Fitting a nanobody to a Listeria OB-fold protein

The chemical problem at this site was how to cover an oily surface that had charges along its edges. The target, an OB-fold domain-containing protein from Listeria, presented aliphatic and aromatic side chains from helices and strands, with arginines and acidic loop residues nearby. Burying nonpolar surface is generally favorable, but burying a charge without a partner is costly.

Target sequence: MNLFLDGGAFSLYEYIKGTVTDISPEYIVIETGHIGYQIITGNPFSFSSLEGKETKVYLYQHVREDNISLFGFQTSEERYLFKKIAWRVWNWTEKCIGDYCCG

Starting nanobody sequence: QVQLVESGGGLVQAGGSLRLSCAASGSIDNIDEEGWYRQAPGKQRELVAAIILGIMELYADSVKGRFTLSRDNAKNTVYLQMNSLKPEDTAVYYCNVYESGDYWGQGTQVTVSS

Here is the predicted structure of the unmutated complex.
Amino acid sequence: MNLFLDGGAFSLYEYIKGTVTDISPEYIVIETGHIGYQIITGNPFSFSSLEGKETKVYLYQHVREDNISLFGFQTSEERYLFKKIAWRVWNWTEKCIGDYCCG
Amino acid sequence: QVQLVESGGGLVQAGGSLRLSCAASGSIDNIDEEGWYRQAPGKQRELVAAIILGIMELYADSVKGRFTLSRDNAKNTVYLQMNSLKPEDTAVYYCNVYESGDYWGQGTQVTVSS
């Protein structure tokens, strides 16, 4: 049964606040409550000066049939713009060509 | 205005590789999204891969690990490297840029034979 393709109807996570404990080419890890959360971000190395420090990162949860991903943003405005564009891209159909659906 | 020209399509055997190019004419600063879509016979056009705000890459599940986006800013060109091609990848591939509206190329045919 194919129940979803866009993570249901809501986001579970607004932001995470914790310590940056790892920086990789595709993601960072923020630890809070003894749990390390892998957070995908466009420029993980911009967090180099924040390693070891308490950091707040705004989240977008993307749920697929076989994967759950957390995308992170330094501001809620960046996340909002990303969500608008990602929604258009991920839900794009030929019916949305023009200004009414995808504008 | 932006004009998009695709190239690099063709006929290839399964398991082979192709690299698609999308050259943009005109200024394309402040791009919200750029990427590739495809349309197989009798089906609707679907997302293949896109870059959102120049920050995050999205790939259709069917192409993850096989297809890679890249960009040459000096040439105003976006590339789609397609490896390990399968017959189900056969389609017309369109490049797309979104900046206050959609810009589409004319499409390039990719045919993967078994």
């Amino acid at each position: 049964m194919n129940l979803f393709l866009d993570g249901g109807a809501f986001s579970l996570y607004e932001y995470i606040k914790g310590t940056v404990t790892d920086i990789s080419p595709e993601y960072i890890v923020i630890e809070t409550g003894h749990i390390g959360y892998q957070i995908i971000t466009g420029n993980p190395f911009s967090f180099s000066s924040l390693e070891g420090k308490e950091t707040k990162v705004y989240l977008y949860q993307h749920v697929r049939e076989d994967n759950i991903s957390l995308f992170g943003f330094q501001t809620s405005e960046e996340r909002y713009l990303f969500k608008k564009i990602a929604w258009r891209v991920w839900n794009w159909t030929e019916k949305c060509i023009g200004d009414y659906c995808c504008g | 205005q932006v004009q998009l020209v695709e190239s690099g399509g063709g006929l290839v055997q399964a398991g082979g590789s192709l690299r698609l190019s999308c050259a943009a004419s005109g200024s394309i600063d402040n791009i919200d999204e750029e990427g590739w879509y495809r349309q197989a016979p009798g089906k609707q056009r679907e997302l293949v891969a896109a870059i959102i705000l120049g920050i995050m890459e999205l790939y259709a599940d069917s192409v993850k690990g096989r297809f890679t986006l890249s960009r040459d800013n000096a040439k105003n060109t976006v590339y789609l490297q397609m490896n390990s091609l399968k017959p189900e990848d056969t389609a017309v591939y369109y490049c797309n840029v979104y900046e206050s509206g959609d810009y589409w190329g004319q499409g390039t045919q990719v045919t993967v034979s078994s």

All structures and binding effects described here were computed, not measured. Residues are numbered sequentially along each chain, without an antibody numbering scheme. Every replacement was in the binder, and each variant was built on the current lead and compared with it. The starting design was the first lead.

The first variant combined D32I and I55G. The binder's D32, in CDR1, had rested on target I85, and I55, in CDR2, on target G42. Following these replacements, predicted binding was reduced. No reliable binding arrangement emerged, so the cause was uncertain, although glycine removes a side chain and can loosen a loop.

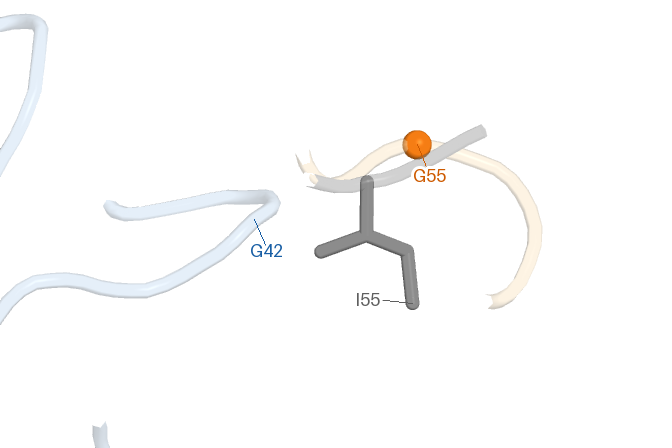
I55G beside target G42, with the old side chain gray, the new residue orange and the target blue. These views use one predicted model apiece and draw its polar contacts as dashes; the text goes by what most predictions agree on, which may be fewer bonds.

Next came I52M and M56K, both in CDR2. I52 had nestled against target F82, I85, A86 and V89, and M56 against T41, F71 and F82. When the pair was introduced, predicted binding declined. The variant could not be placed with confidence. A lysine charge among phenylalanines was a plausible liability, but methionine's different shape could also have mattered.

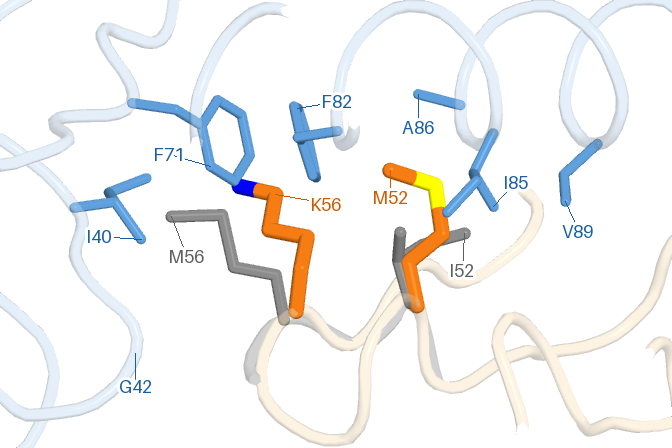
I52M and M56K, overlaid on the lead's pose, with target F71, F82, I85, A86 and V89.

E33R was paired with Y59P. In CDR1, E33 had formed a salt bridge with target R88 and touched V89, while Y59 in CDR2 had no lasting contact. Computed affinity after these replacements was lower, and the docking was uncertain. Arginine may have repelled R88, or proline may have distorted the binder's backbone.

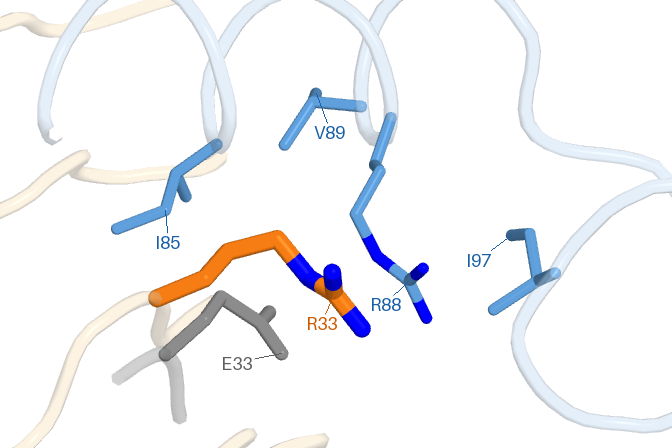
E33R near target I85, R88 and V89.

I52W and Y98Q altered the isoleucine facing the target's F82 to V89 stretch and a CDR3 tyrosine lying against target R88. Following the two replacements, modelled binding was weaker. No dependable structure resulted. Tryptophan may have been too bulky, and glutamine lacked the tyrosine's flat packing face.

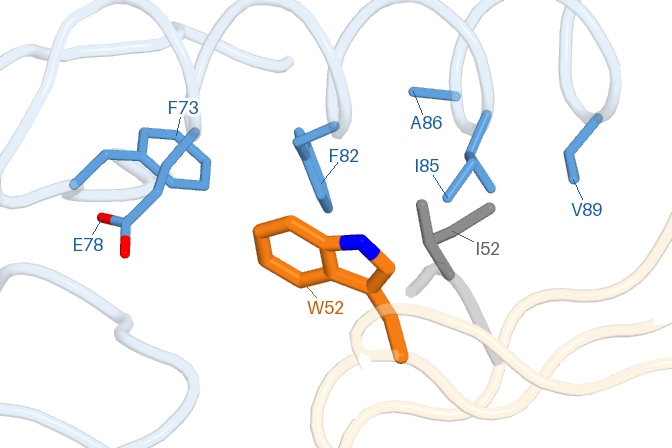
I52W with target F82, I85, A86 and V89.

L58E replaced a CDR2 leucine that had leaned on target W90. When it was introduced, predicted binding improved, and this variant became the current lead. The glutamate formed a salt bridge with target R64, hydrogen-bonded to H62 and W90, and packed against V89 and W90. The binder also shifted: its E57 backbone gained a hydrogen bond to R64, while its R45 lost a salt bridge to target E94. Glutamate probably suited this edge because its methylenes could cover nonpolar surface while its carboxylate reached polar partners.

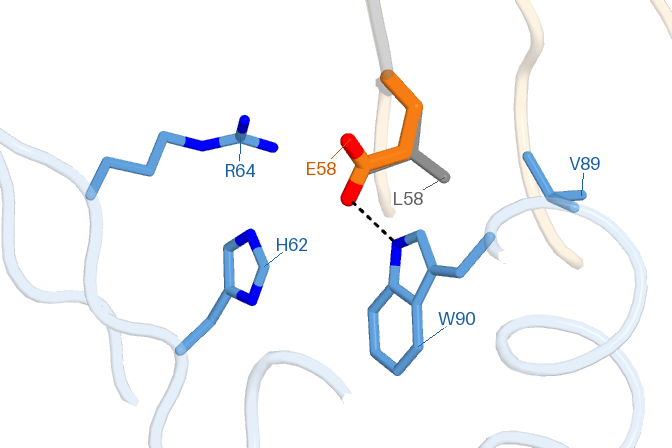
L58E with target H62, R64, V89 and W90, the old binder overlaid on the new pose.

Y98D, made alone, removed a ring that now covered both I85 and R88 of the target. Expected affinity fell, and no convincing pose was found. An acid near an arginine might look attractive, but the short aspartate apparently could not make up for the lost packing.

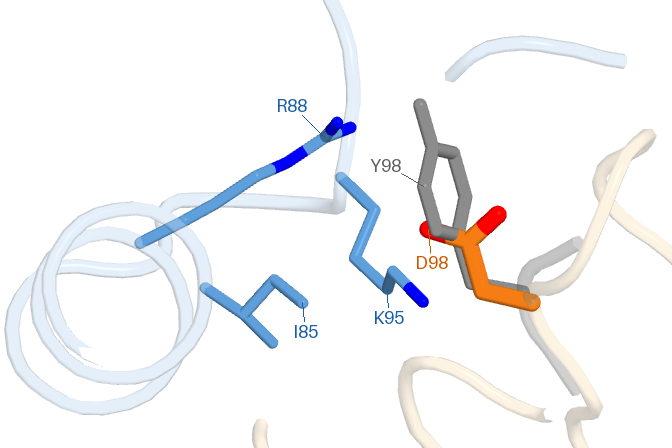
Y98D near target I85, R88 and K95.

Y98K and D102P changed the same tyrosine and a CDR3 aspartate that had salt bridges to target R88 and K95. Following these replacements, predicted binding was sharply reduced. The complex could not be modelled reliably. Adding a positive charge and removing a negative one beside two basic residues probably hurt, and proline may have strained the loop.

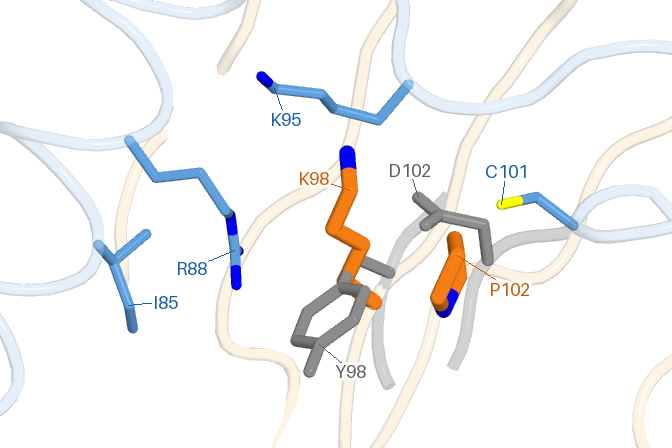
Y98K and D102P near target I85, R88 and K95.

I52S and Y98A shortened two side chains that between them had covered target F82, I85, A86, R88 and V89. When they were introduced, modelled binding declined steeply. No trustworthy arrangement remained, presumably because so much packing surface had gone.

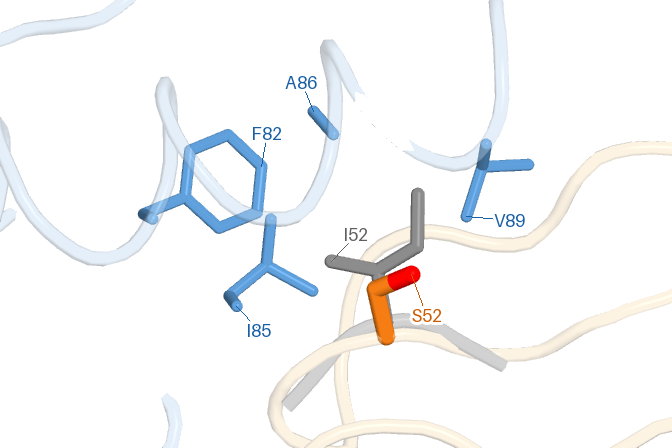
I52S, overlaid on the lead's pose, with target F82, I85, A86 and V89.

I55M and E57I both lay in CDR2. I55 had touched target G42 and F71, and E57 had bonded to R64 through its backbone. Predicted affinity after the pair was higher, and both were carried into the current lead. M55 spread across target T41, G42, F71, F73 and F82, whereas I57 only grazed R64. Flexible methionine filling an aromatic patch was an appealing explanation, though neither replacement was tested alone.

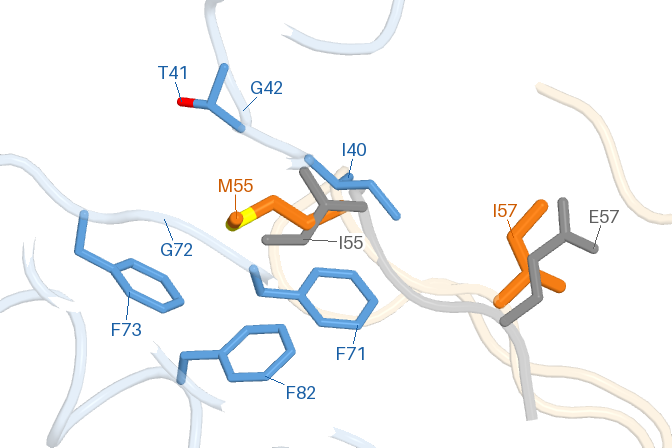
I55M and E57I with target T41, G42, F71, F73 and F82.

D102N neutralized the aspartate paired with target R88 while nearly preserving its shape. Following this replacement, computed binding was reduced. The asparagine hydrogen-bonded to target R88, D99 and the backbone of C96, but the salt bridge was gone and the binder's Y98 lost its contact with I85. The charge seemed to be worth more here than the added neutral hydrogen bonds.

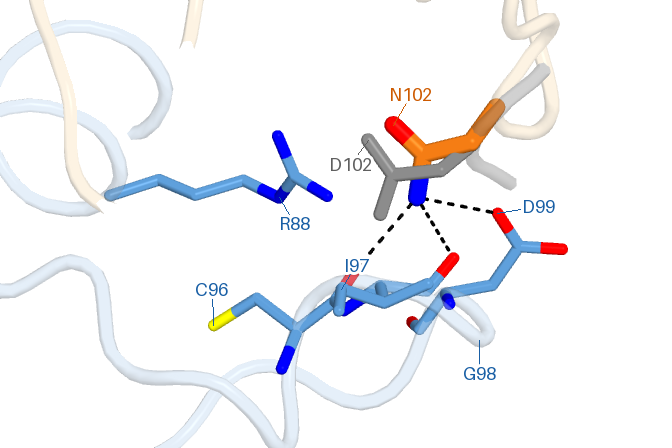
D102N with target R88, C96 and D99.

I52R and D102T replaced the isoleucine on the target's nonpolar helical face and the acid paired with R88. When they were introduced, predicted binding declined greatly. The pose was left in doubt. The likely costs were a charge forced against oily side chains and a lost salt bridge.

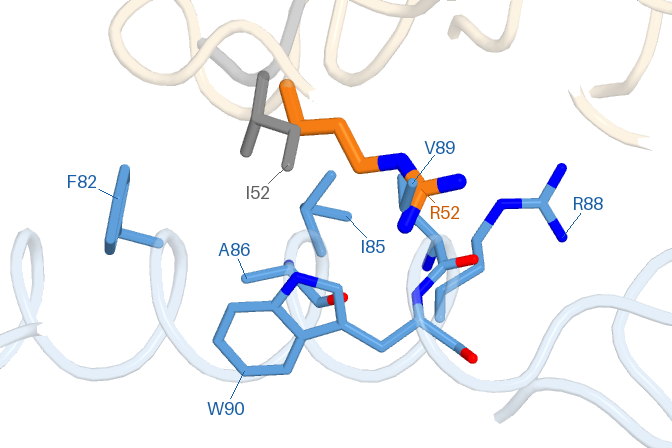
I52R, overlaid on the lead's pose, with target F82, I85, A86 and V89.

I52V trimmed that isoleucine, and E58R accompanied it, reversing the charge of the glutamate that had engaged target R64, V89 and W90. Expected affinity was much lower, with no credible placement of the binder. Repulsion between the new arginine and R64 was a reasonable suspect.

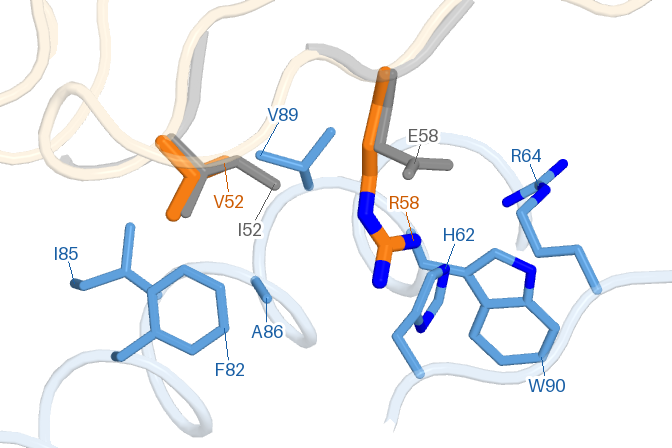
I52V and E58R with target R64, F82, I85, V89 and W90.

E33A was then combined with E58R, removing the glutamates paired with target R88 and R64, respectively. Following these replacements, modelled binding was reduced. A33 just brushed I85 and V89, and R58 kept only packing against W90. Both salt bridges had disappeared, so the loss could not be assigned to either, although E58R had now featured in two setbacks.

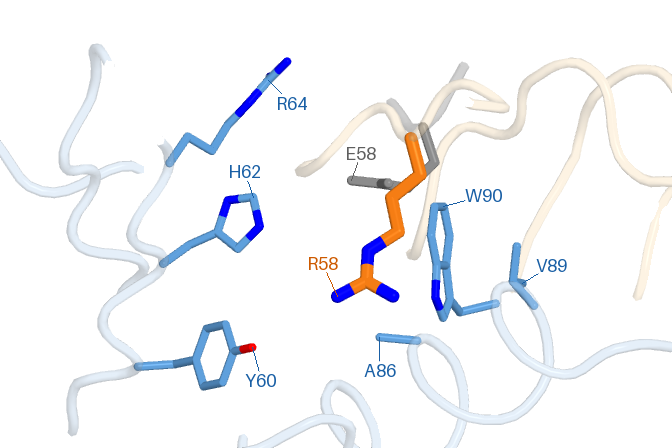
E58R near target H62, R64, V89 and W90.

I52V alone took one carbon from the side chain facing target F82, I85, A86 and V89. When it was introduced, predicted binding held about steady, and the lead was retained. Valine, branched at the beta carbon like isoleucine, kept all those contacts. This pointed to E58R as the main problem in their earlier pairing.

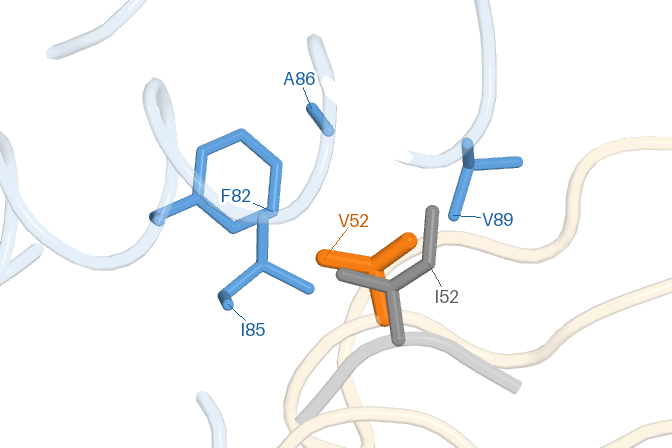
I52V with target F82, I85, A86 and V89.

D32E and I57L were conservative replacements of the aspartate on target I85 and the isoleucine skimming R64. Computed affinity was essentially unchanged, and neither was kept. E32 still touched I85, and L57 bonded to R64 through its backbone, an interaction that needs no particular side chain.

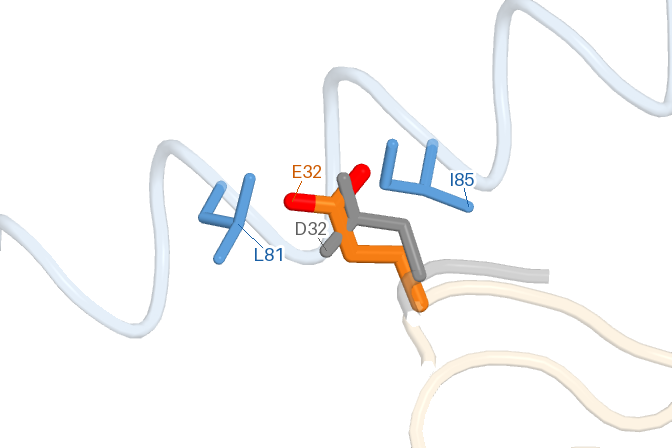
D32E near target L81 and I85.

E33S and L53M changed the glutamate that had engaged target R88 and V89 and a CDR2 leucine lying on L81 and F82. Following the pair, predicted binding was enhanced, and this became the current lead. S33 made only glancing contact with I85 and V89, while M53 kept the leucine's partners. The contacts did not explain the gain, but the salt bridge from position 33 was evidently dispensable in this setting.

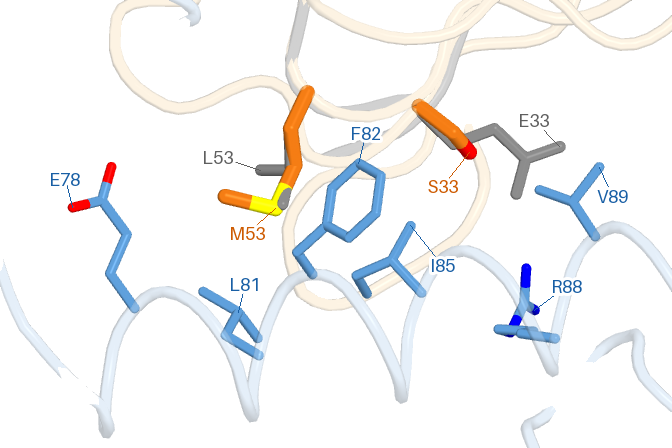
E33S and L53M with target L81, F82, I85, R88 and V89.

M53Y and Y98E replaced the methionine on target L81 and F82 and the tyrosine on I85 and R88. When they were introduced, modelled binding stayed about level, so the lead stood. Y53 added packing against F73, E78 and I85 and hydrogen-bonded to E78. E98 formed salt bridges with R88 and K95, and the binder's D32 also paired with R88, while D102 let go of it. Gains and losses may have cancelled. Glutamate's longer reach might explain the contrast with Y98D, but so might help from Y53.

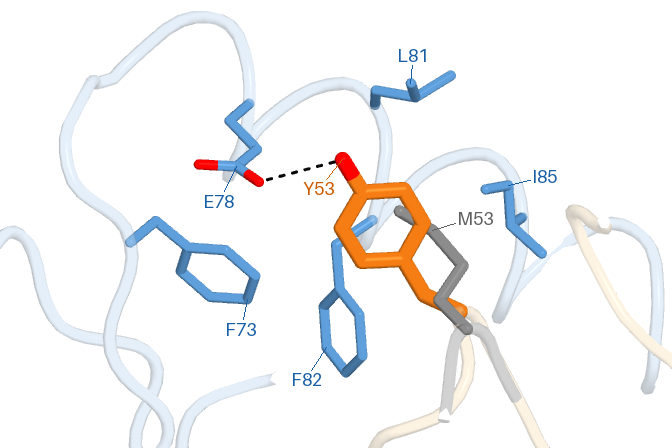
M53Y with target F73, E78, L81, F82 and I85.

D32S and I52L altered the aspartate on target I85 and the isoleucine spanning F82, I85, A86 and V89. Predicted affinity after these replacements was reduced. S32 still touched I85, but L52 retained only A86 and V89, and the binder's E58 lost its hydrogen bond to W90. Leucine branches farther from the backbone and may have fitted less well, though a cost from serine could not be excluded.

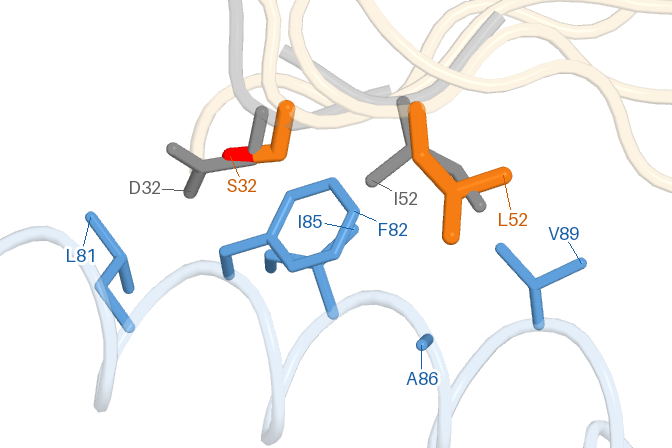
D32S and I52L with target F82, I85, A86 and V89.

D32K and I52V revisited the same two residues, the aspartate on target I85 and the isoleucine against F82, I85, A86 and V89. Following these replacements, predicted binding was enhanced, and both were kept. K32 lay along I85 and formed a salt bridge with target D99, while V52 preserved the isoleucine's contacts. The binder's Y37 also gained a hydrogen bond to the V89 backbone. Since I52V alone had been neutral in an earlier lead, lysine was the likelier source of the gain.

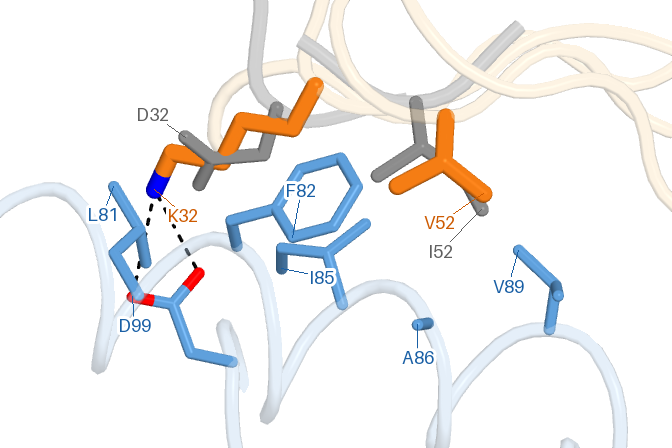
D32K and I52V with target F82, I85, A86, V89 and D99.

This variant was the best overall, carrying D32K, E33S, I52V, L53M, I55M, E57I and L58E. Its predicted binding was far better than that of the starting design, although its modelled interface was only moderately confident.

Final nanobody sequence: QVQLVESGGGLVQAGGSLRLSCAASGSIDNIKSEGWYRQAPGKQRELVAAIVMGMMIEYADSVKGRFTLSRDNAKNTVYLQMNSLKPEDTAVYYCNVYESGDYWGQGTQVTVSS

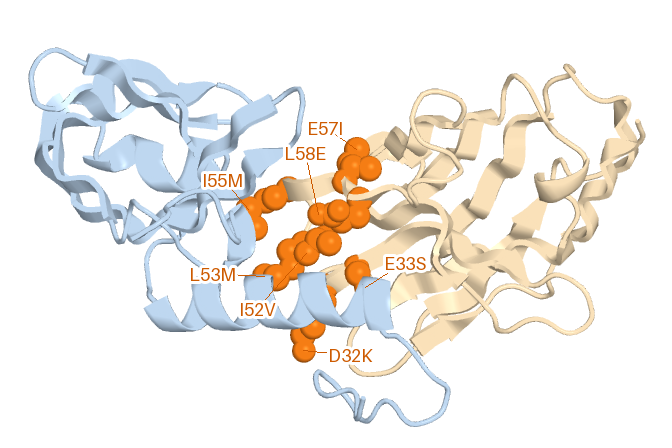
The final complex, with the target pale blue, the binder pale orange and side chains that differ from the start as orange spheres.

The predictions favored a nonpolar center supplied by CDR2. Binder position 52 did best with isoleucine or valine against target F82, I85, A86 and V89. Methionines at 53, 55 and 56 covered the adjoining surface, including L81, F71, F73 and F82, while framework Y37, L47 and W104 rested on the V89, W90 and W92 region. Around this center, the models favored matched charges: glutamate at 58 for target R64, aspartate at 102 for R88, and probably lysine at 32 for D99. Position 98 was well served by tyrosine over I85 and R88, with glutamate tolerated alongside M53Y, and position 33 could be a small serine.

The predictions argued most directly against aspartate at 98 and against neutralizing 102. Paired replacements also cautioned against positive charge at 33, 56, 58 or 98, and against polar, bulky or differently branched side chains at 52.